# Side-chain changes in a minibinder against a GIY-YIG nuclease family protein

The surface covered by the binder was a largely helical face of a GIY-YIG nuclease family protein from Oscillospiraceae. It comprised two patches: an N-terminal helix that mixed basic and hydrophobic side chains, and a second helix that, with its flanking loops, presented aromatic rings among polar groups. All structures and effects on binding were computed rather than measured.

Target sequence: MDVKTRKKEILKEYKERAITGGAYVITNKVTGKMLLMCETDLKGSQNRFNFMSMTGSCFNSKLQKDWNEFGARSFTFTILEELEMKETQNIVEFKEDLKILEELWREKLGEDKLY

Starting binder, 77 residues: NNFMVDINGGTITIYAYNLTLEEVVEAIAEEYELSKEKEKKLYKLIKKEFEENGNRLIILEFDGEEFEEVIDVLYDQ

The two are predicted to dock like this:
């Protein structure tokens, strides 16, 4: 497959890929505290966490102190609920759904357990 | 590796930790086997988007026209 065909294939694949957003937590296994996040693309969220885990870096200020104290290996990534963007939605409408999802999970998990 | 290129839904995000901009560009050029011309073009795109985090973490996002420009650099010969 030549380079031009490979590029066209990459662009088509990523433009047509279904975007799955949702709620996830990054959990401090030592303390049990959780960072609740709702984002538009869980694959991207997972990849970012994997980078943090691999390098020991931390992108989130709420985690930074405990990340430094307990180390990256004390943290895990867990998807709570997936939400797919509908073909009839724009990104603003999808983000509104994610805000509602976050509020429901925040209530379910309890503020005292969250960063 | 202290860097990652994540291509996701029409966005490219470059993550790098404990690397300078020059080192990020060199690492990507090596992994993607870029010509020196492409490497220079990549540097221009990255420098334009540069924002340094306090923990020596570089996060660069490219979408829209920039997504296509970076894809051209990485996958065009």
């Amino acid at each position: 497959m030549d380079v031009k065909t490979r590029k066209k294939e990459i662009l088509k694949e990523y433009k047509e890929r279904a975007i799955t957003g949702g709620a996830y937590v990054i959990t401090n296994k030592v303390t049990g505290k959780m960072l609740l996040m709702c984002e538009t693309d869980l694959k991207g969220s997972q990849n970012r966490f994997n980078f943090m885990s691999m390098t020991g870096s931390c992108f989130n200020s709420k985690l930074q102190k405990d990340w430094n104290e307990f180390g990256a290996r004390s943290f895990t990534f867990t998807i709570l609920e997936e939400l797919e963007m509908k073909e009839t939605q724009n990104i603003v409408e999808f983000k509104e759904d994610l805000k509602i999802l976050e509020e429901l999970w925040r209530e379910k998990l309890g503020e005292d357990k969250l960063y | 590796n202290n860097f990652m290129v994540d291509i996701n839904g029409g966005t490219i995000t470059i993550y790098a930790y404990n690397l300078t901009l020059e080192e990020v560009v060199e690492a990507i050029a090596e992994e993607y086997e870029l010509s020196k011309e492409k490497e220079k073009k990549l540097y221009k795109l990255i420098k334009k988007e540069f924002e340094e985090n306090g923990n020596r973490l570089i996060i660069l996002e490219f979408d829209g026209e920039e997504f296509e420009e970076v894809i051209d650099v990485l996958y065009d010969q």

Initially, the binder's strands lay against target Asn47, Arg48 and Phe51, while its third helix met target Lys7, Ile10 and Leu11. Each round modified the best design so far, termed the reference. Below, residues belong to the binder unless assigned to the target.

## 1. Tyr15Arg

Grafting Tyr15Arg onto the reference greatly loosened its predicted grip on the target. Tyr15, in the second strand, had rested against target Arg48 and Phe51, whereas the variant could not be placed reliably. Arginine probably cost the aromatic packing while bringing a positive charge close to another. The starting design remained the reference.

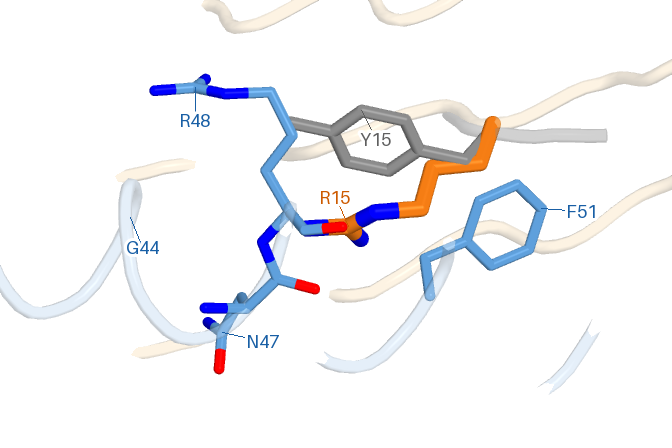
Tyr15Arg beside target Asn47, Arg48 and Phe51, with the old side chain gray, the new one orange and target residues blue. In every panel, a dashed line is a polar contact in that particular model; the description keeps to bonds found in a majority of the models.

## 2. Asn8His

Asn8His was expected to improve binding. Asn8, in the first strand, had formed hydrogen bonds with target Arg17 and Asp41. Histidine kept the bond to Asp41 and added packing against target Asp41 and Lys43, although the Arg17 bond disappeared, as did a backbone hydrogen bond between Ile7 and target Tyr14. The imidazole ring, which offers both polar atoms and a flat surface, apparently more than compensated. The change was carried forward.

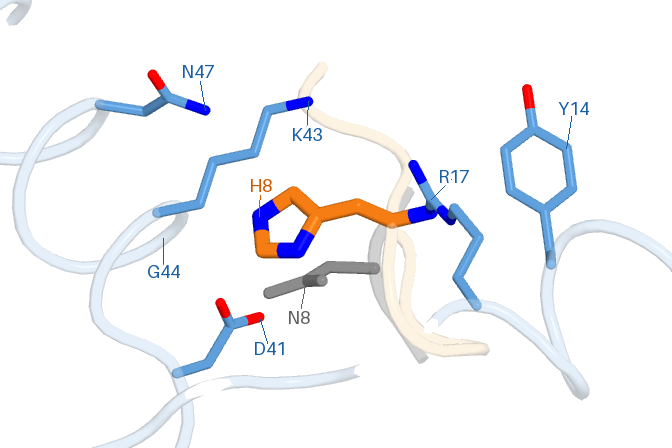
Asn8His among target Tyr14, Arg17, Asp41 and Lys43.

## 3. His8Lys/Tyr15Thr/Ala16Leu

Compared with the reference, the binder carrying His8Lys/Tyr15Thr/Ala16Leu showed a large loss of predicted affinity and was discarded. It lacked the rings that had met target Asp41 and Lys43 (His8) and target Arg48 and Phe51 (Tyr15), and added bulk where Ala16 had grazed Phe51. No dependable complex emerged, and the three effects could not be separated.

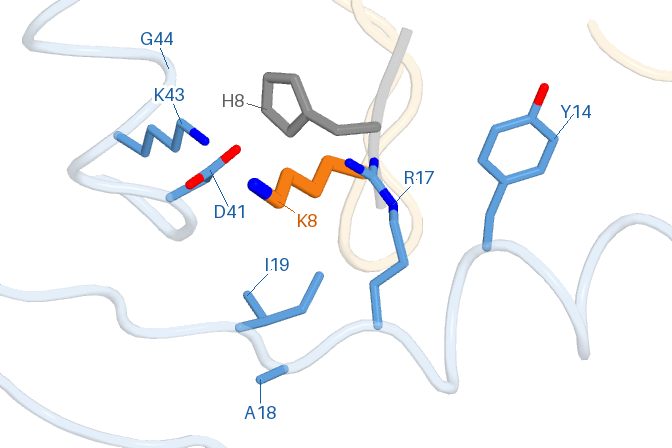
His8Lys near target Arg17, Asp41 and Lys43.

## 4. Tyr15Leu/Ile59Met/Tyr75Leu

In silico, Tyr15Leu/Ile59Met/Tyr75Leu lowered affinity sharply, and the reference stood. Tyr15 had covered target Arg48 and Phe51, Tyr75 had lain against target Ile10, and Ile59 had only brushed target Phe59. The variant's placement was uncertain, but exchanging broad rings for smaller, branched leucines may have weakened both patches at once.

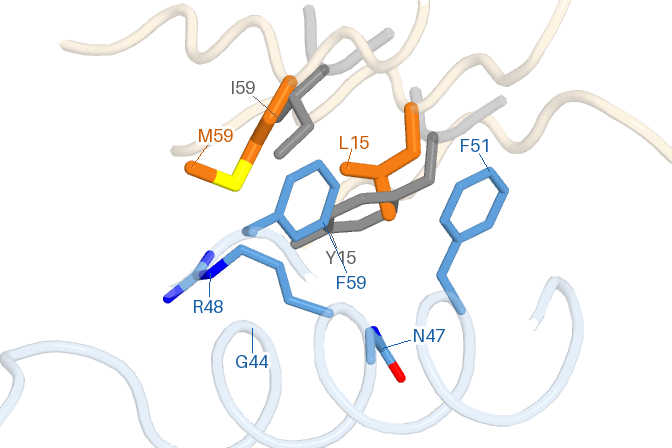
Tyr15Leu and Ile59Met with target Arg48, Phe51 and Phe59.

## 5. Asn1Tyr/Tyr17Leu

When Asn1Tyr/Tyr17Leu was assessed, the binder fell far short of the reference in predicted binding and was set aside. Asn1 had lightly touched target Phe51, Met54 and Thr55, but Tyr1 found no lasting partner. In the second strand, Leu17 preserved the contacts of Tyr17 with target Phe51 and Thr55 but no longer reached Ser57. Its shorter reach was a plausible cause, though not an isolated one.

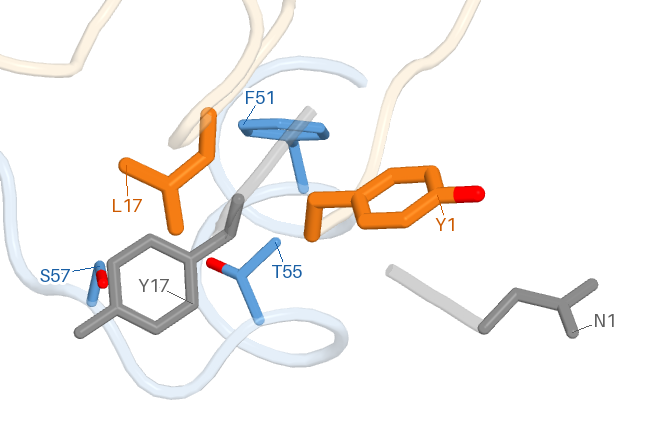
Tyr17Leu and Asn1Tyr with target Phe51, Thr55 and Ser57.

## 6. Asn1Gly/Glu49Asp/Glu68Leu

Introducing Asn1Gly/Glu49Asp/Glu68Leu into the reference severely weakened its modelled hold, and the changes were dropped. Asn1 had been peripheral, and neither Glu49 in the second helix nor Glu68 in the third engaged the target steadily; the initial salt bridge from Glu68 to target Lys15 was already absent. These contacts did not explain why the variant lacked a credible binding mode.

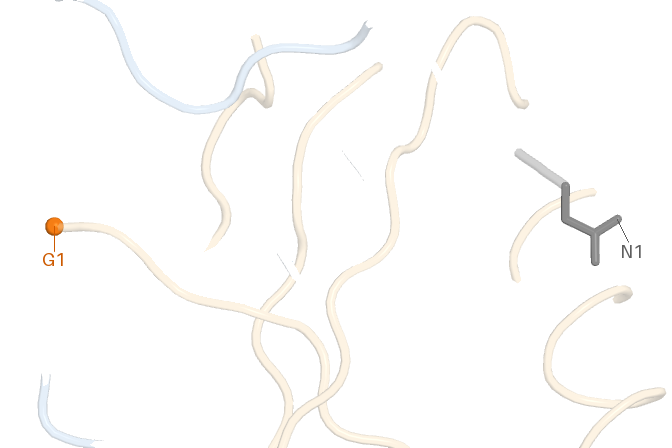
Asn1Gly laid onto the earlier design's pose, with no target residue close enough to draw.

## 7. Asn1Gly/Glu68Leu

Asn1Gly/Glu68Leu was expected to weaken binding greatly, leaving the reference unchanged. Again the binder could not be positioned with confidence, so the previous loss had not required Glu49Asp. Glycine added flexibility and leucine removed a charge, but the sparse contacts of the original residues offered no clear mechanism.

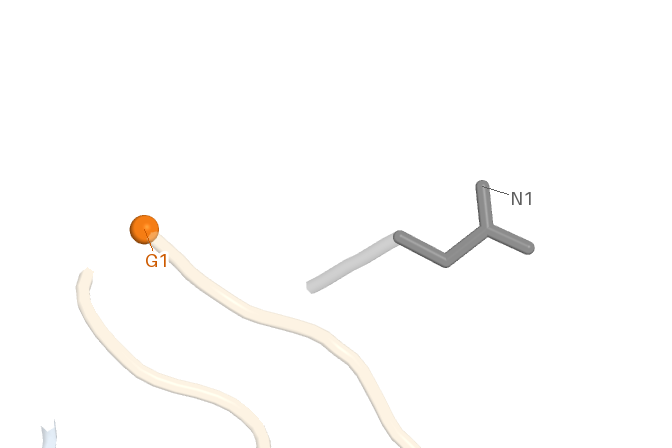
Asn1Gly in the double variant, superposed on the earlier pose, with no target residue within drawing range.

## 8. Asn1Glu/Ile59Val/Ile71Arg

Relative to the reference, Asn1Glu/Ile59Val/Ile71Arg brought a loss of computed affinity and was not retained. Glu1 stayed peripheral, and Val59 in the third strand packed against target Phe59. In the third helix, however, Ile71 had rested on target Ile10, whereas Arg71 merely skimmed target Leu11, and the salt bridge from Asp72 to target Lys7 was lost. New backbone hydrogen bonds joined Gly10 to target Tyr14 and Tyr32 to target Lys7. The pattern suggested a rearrangement, perhaps because arginine suited this hydrophobic, basic patch poorly.

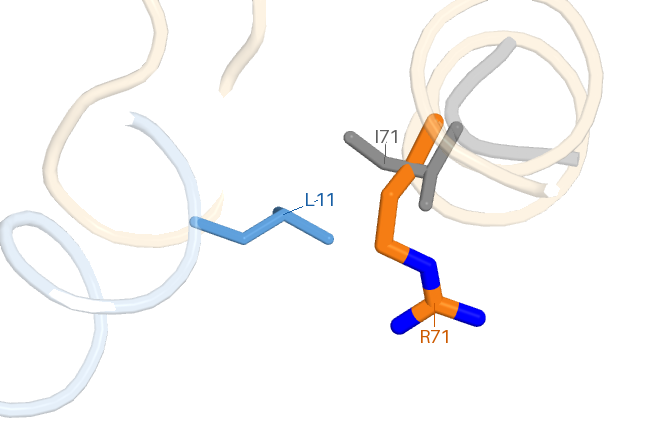
Ile71Arg beside target Leu11, with the old binder laid onto the new pose.

## 9. Ile7Asp/Tyr15Val

In silico, Ile7Asp/Tyr15Val reduced affinity steeply and was rejected. Ile7 had made no persistent contact in the reference, and the variant had no well-defined position. Valine was probably too small to span target Arg48 and Phe51 as Tyr15 had, although the new charge in the first strand might also have contributed.

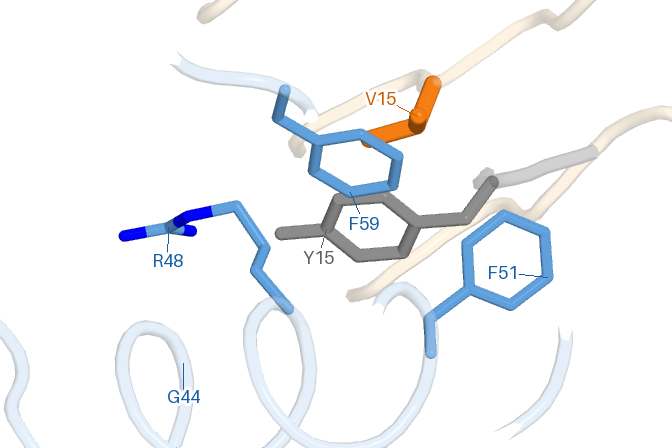
Tyr15Val facing target Arg48, Phe51 and Phe59.

## 10. Glu49Asp

Assessed alone, Glu49Asp gave a binder predicted to perform much like the reference. Neither residue contacted the target consistently, and shortening the side chain conserved its charge. The change was not adopted.

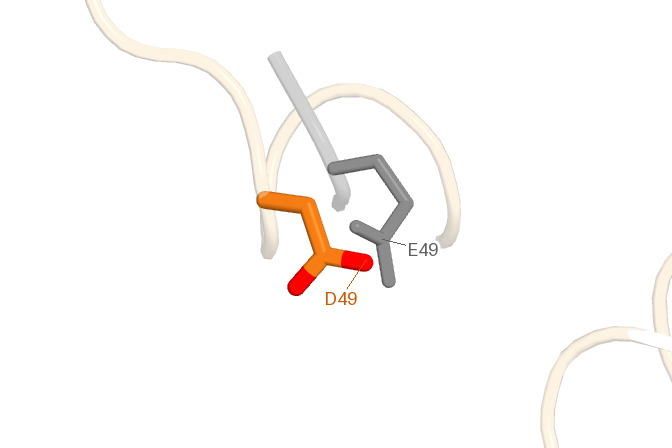
Glu49Asp, with no target residue near enough to show.

## 11. Tyr15Trp/Ala16Ser/Phe67Thr

Grafting Tyr15Trp/Ala16Ser/Phe67Thr onto the reference loosened its computed grip drastically, and none of the changes was kept. No trustworthy arrangement was found. Tryptophan may have been too bulky for the site at target Arg48 and Phe51, but threonine also removed the ring that Phe67 had set against target Tyr14, and serine altered a marginal contact site near Phe51.

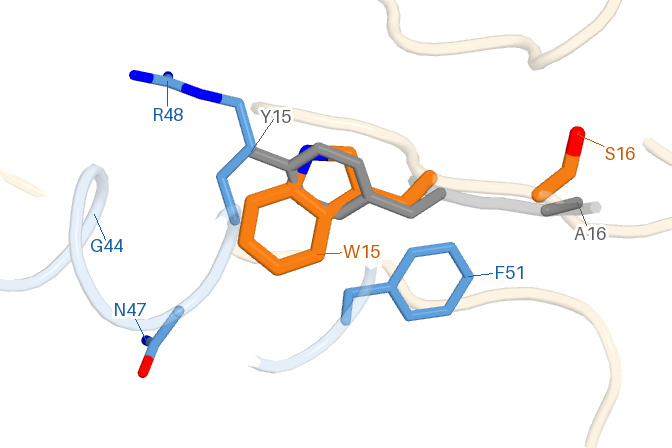
Tyr15Trp and Ala16Ser near target Asn47, Arg48 and Phe51.

## 12. Asn1Gly/Ile12Leu

Asn1Gly/Ile12Leu was expected to leave binding about as it was, so the reference stayed. Gly1 gave up the faint contacts of Asn1, position 12 remained unengaged, and Glu68 came to lie against target Tyr14. Glycine at the terminus was therefore tolerable in at least this combination.

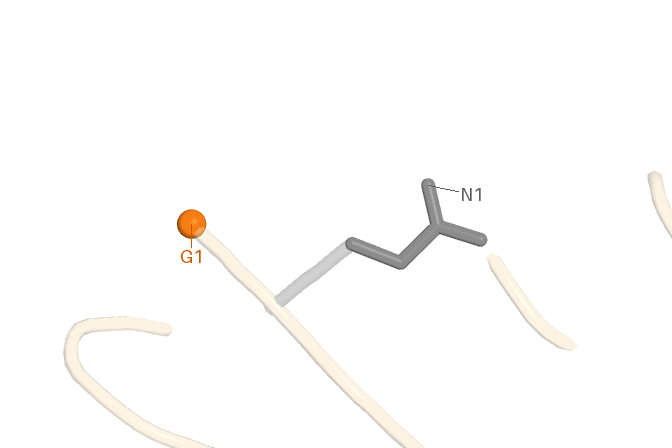
Asn1Gly with the old binder laid onto the new pose and no target residue close enough to draw.

## 13. Ile7Val/Tyr17Lys/Asp76Asn

Against the reference, the binder carrying Ile7Val/Tyr17Lys/Asp76Asn showed a large fall in predicted affinity and was discarded. Its placement was unresolved. Ile7Val was conservative, and Asp76 had scarcely reached target Lys7. The likeliest cause, though unproven, was the replacement of Tyr17 by a flexible, charged chain opposite target Phe51, Thr55 and Ser57.

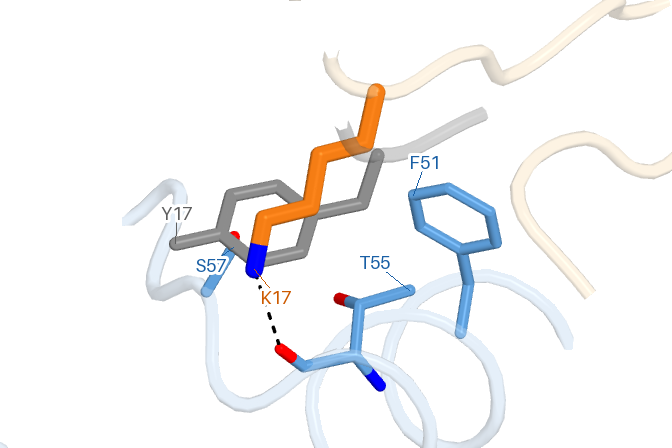
Tyr17Lys opposite target Phe51, Thr55 and Ser57.

## 14. Tyr32Phe/Glu68Leu/Val70Ile

In silico, Tyr32Phe/Glu68Leu/Val70Ile raised affinity, and the variant became the reference. Where Glu68 had lacked a stable partner, Leu68 packed against target Tyr14, a natural match of nonpolar chain and aromatic ring. Positions 32 and 70 still made no steady contact. Elsewhere, Ile7 gained a backbone hydrogen bond with target Arg6, and Leu57 reached target Ser57. Because Glu68Leu had also featured in the losses of rounds 6 and 7, the gain could be credited only to the combination.

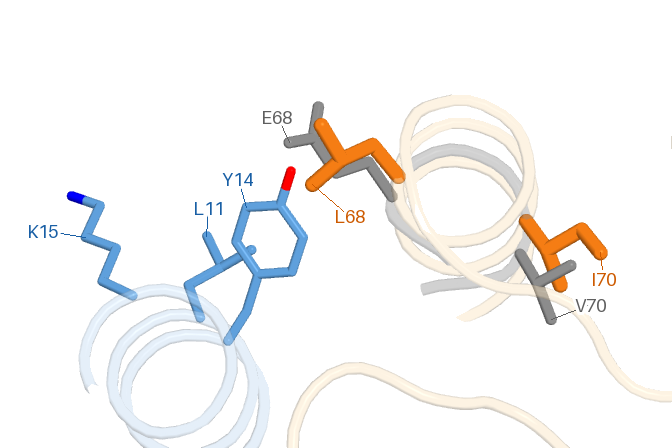
Glu68Leu and Val70Ile with target Leu11, Tyr14 and Lys15.

## 15. Asn53Gln/Asn55Asp

On assessment of Asn53Gln/Asn55Asp, the binder was predicted to outperform the reference, and both changes were carried forward. Neither position, in the second helix and following loop, held a steady target contact before or after, so contacts did not explain the gain. Added negative charge may have complemented the basic target surface at a distance.

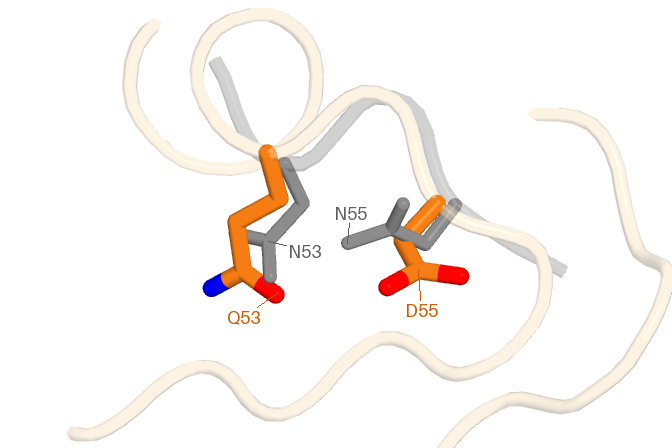
Asn53Gln and Asn55Asp, with no target residue within drawing range.

## 16. Ile7Glu

Placing Ile7Glu in the reference greatly loosened its predicted grip, and the change was rejected. Glu7 retained the backbone hydrogen bond with target Arg6 and the packing against target Ile10, and even added a salt bridge to Arg6. The contacts alone thus did not account for the loss. Possibly the cost of stripping water from a carboxylate beside a hydrophobic residue exceeded the benefit of the ion pair.

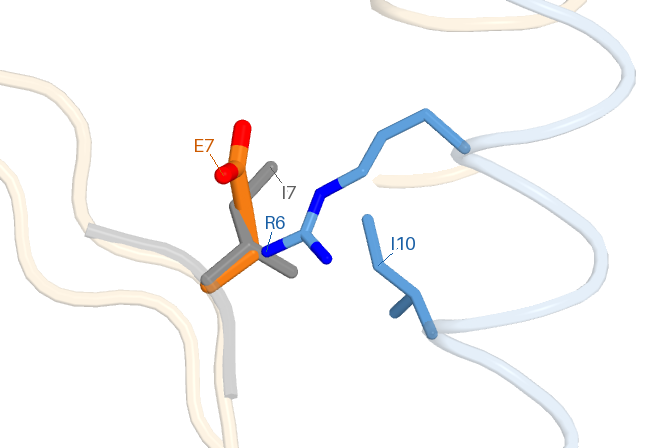
Ile7Glu beside target Arg6 and Ile10.

## The final design and the target's preferences

The best design was that of round 15, which carried Asn8His/Tyr32Phe/Asn53Gln/Asn55Asp/Glu68Leu/Val70Ile. Its interface was modelled with confidence, and its predicted binding was far better than that of the starting design.

Final sequence: NNFMVDIHGGTITIYAYNLTLEEVVEAIAEEFELSKEKEKKLYKLIKKEFEEQGDRLIILEFDGEEFLEIIDVLYDQ

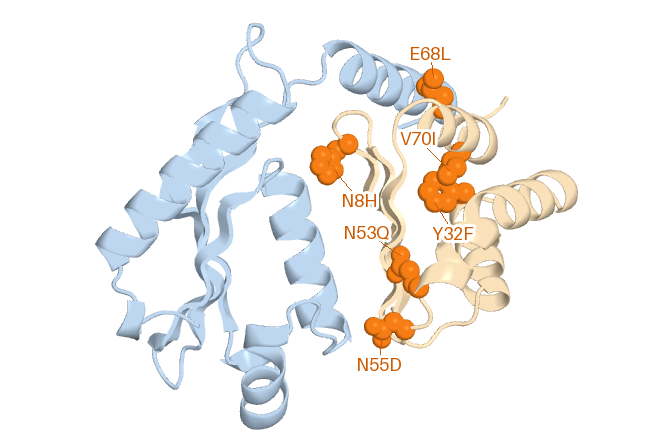
The final complex, with the target pale blue, the binder pale orange and side chains that differ from the start as orange spheres.

On the strands, the predictions favored tyrosines at positions 15 and 17, which joined hydrophobic Met4 and Leu57 around target Phe51. Every variant lacking either tyrosine fared far worse, although only Tyr15Arg was tested alone. At the polar edge, histidine was preferred to asparagine at position 8, opposite target Asp41 and Lys43, while Asp6 supplied a hydrogen bond to target Asn47.

Along the target's N-terminal helix, the favored design presented a hydrophobic face: Ile7, Phe67, Ile71 and Tyr75 against target Ile10, and Phe67 and Leu68 against target Tyr14, with acidic Asp72 pairing with target Lys7. The predictions argued against shrinking the interface aromatics and against placing charge at positions 7 and 15 or, less certainly, 17 and 71.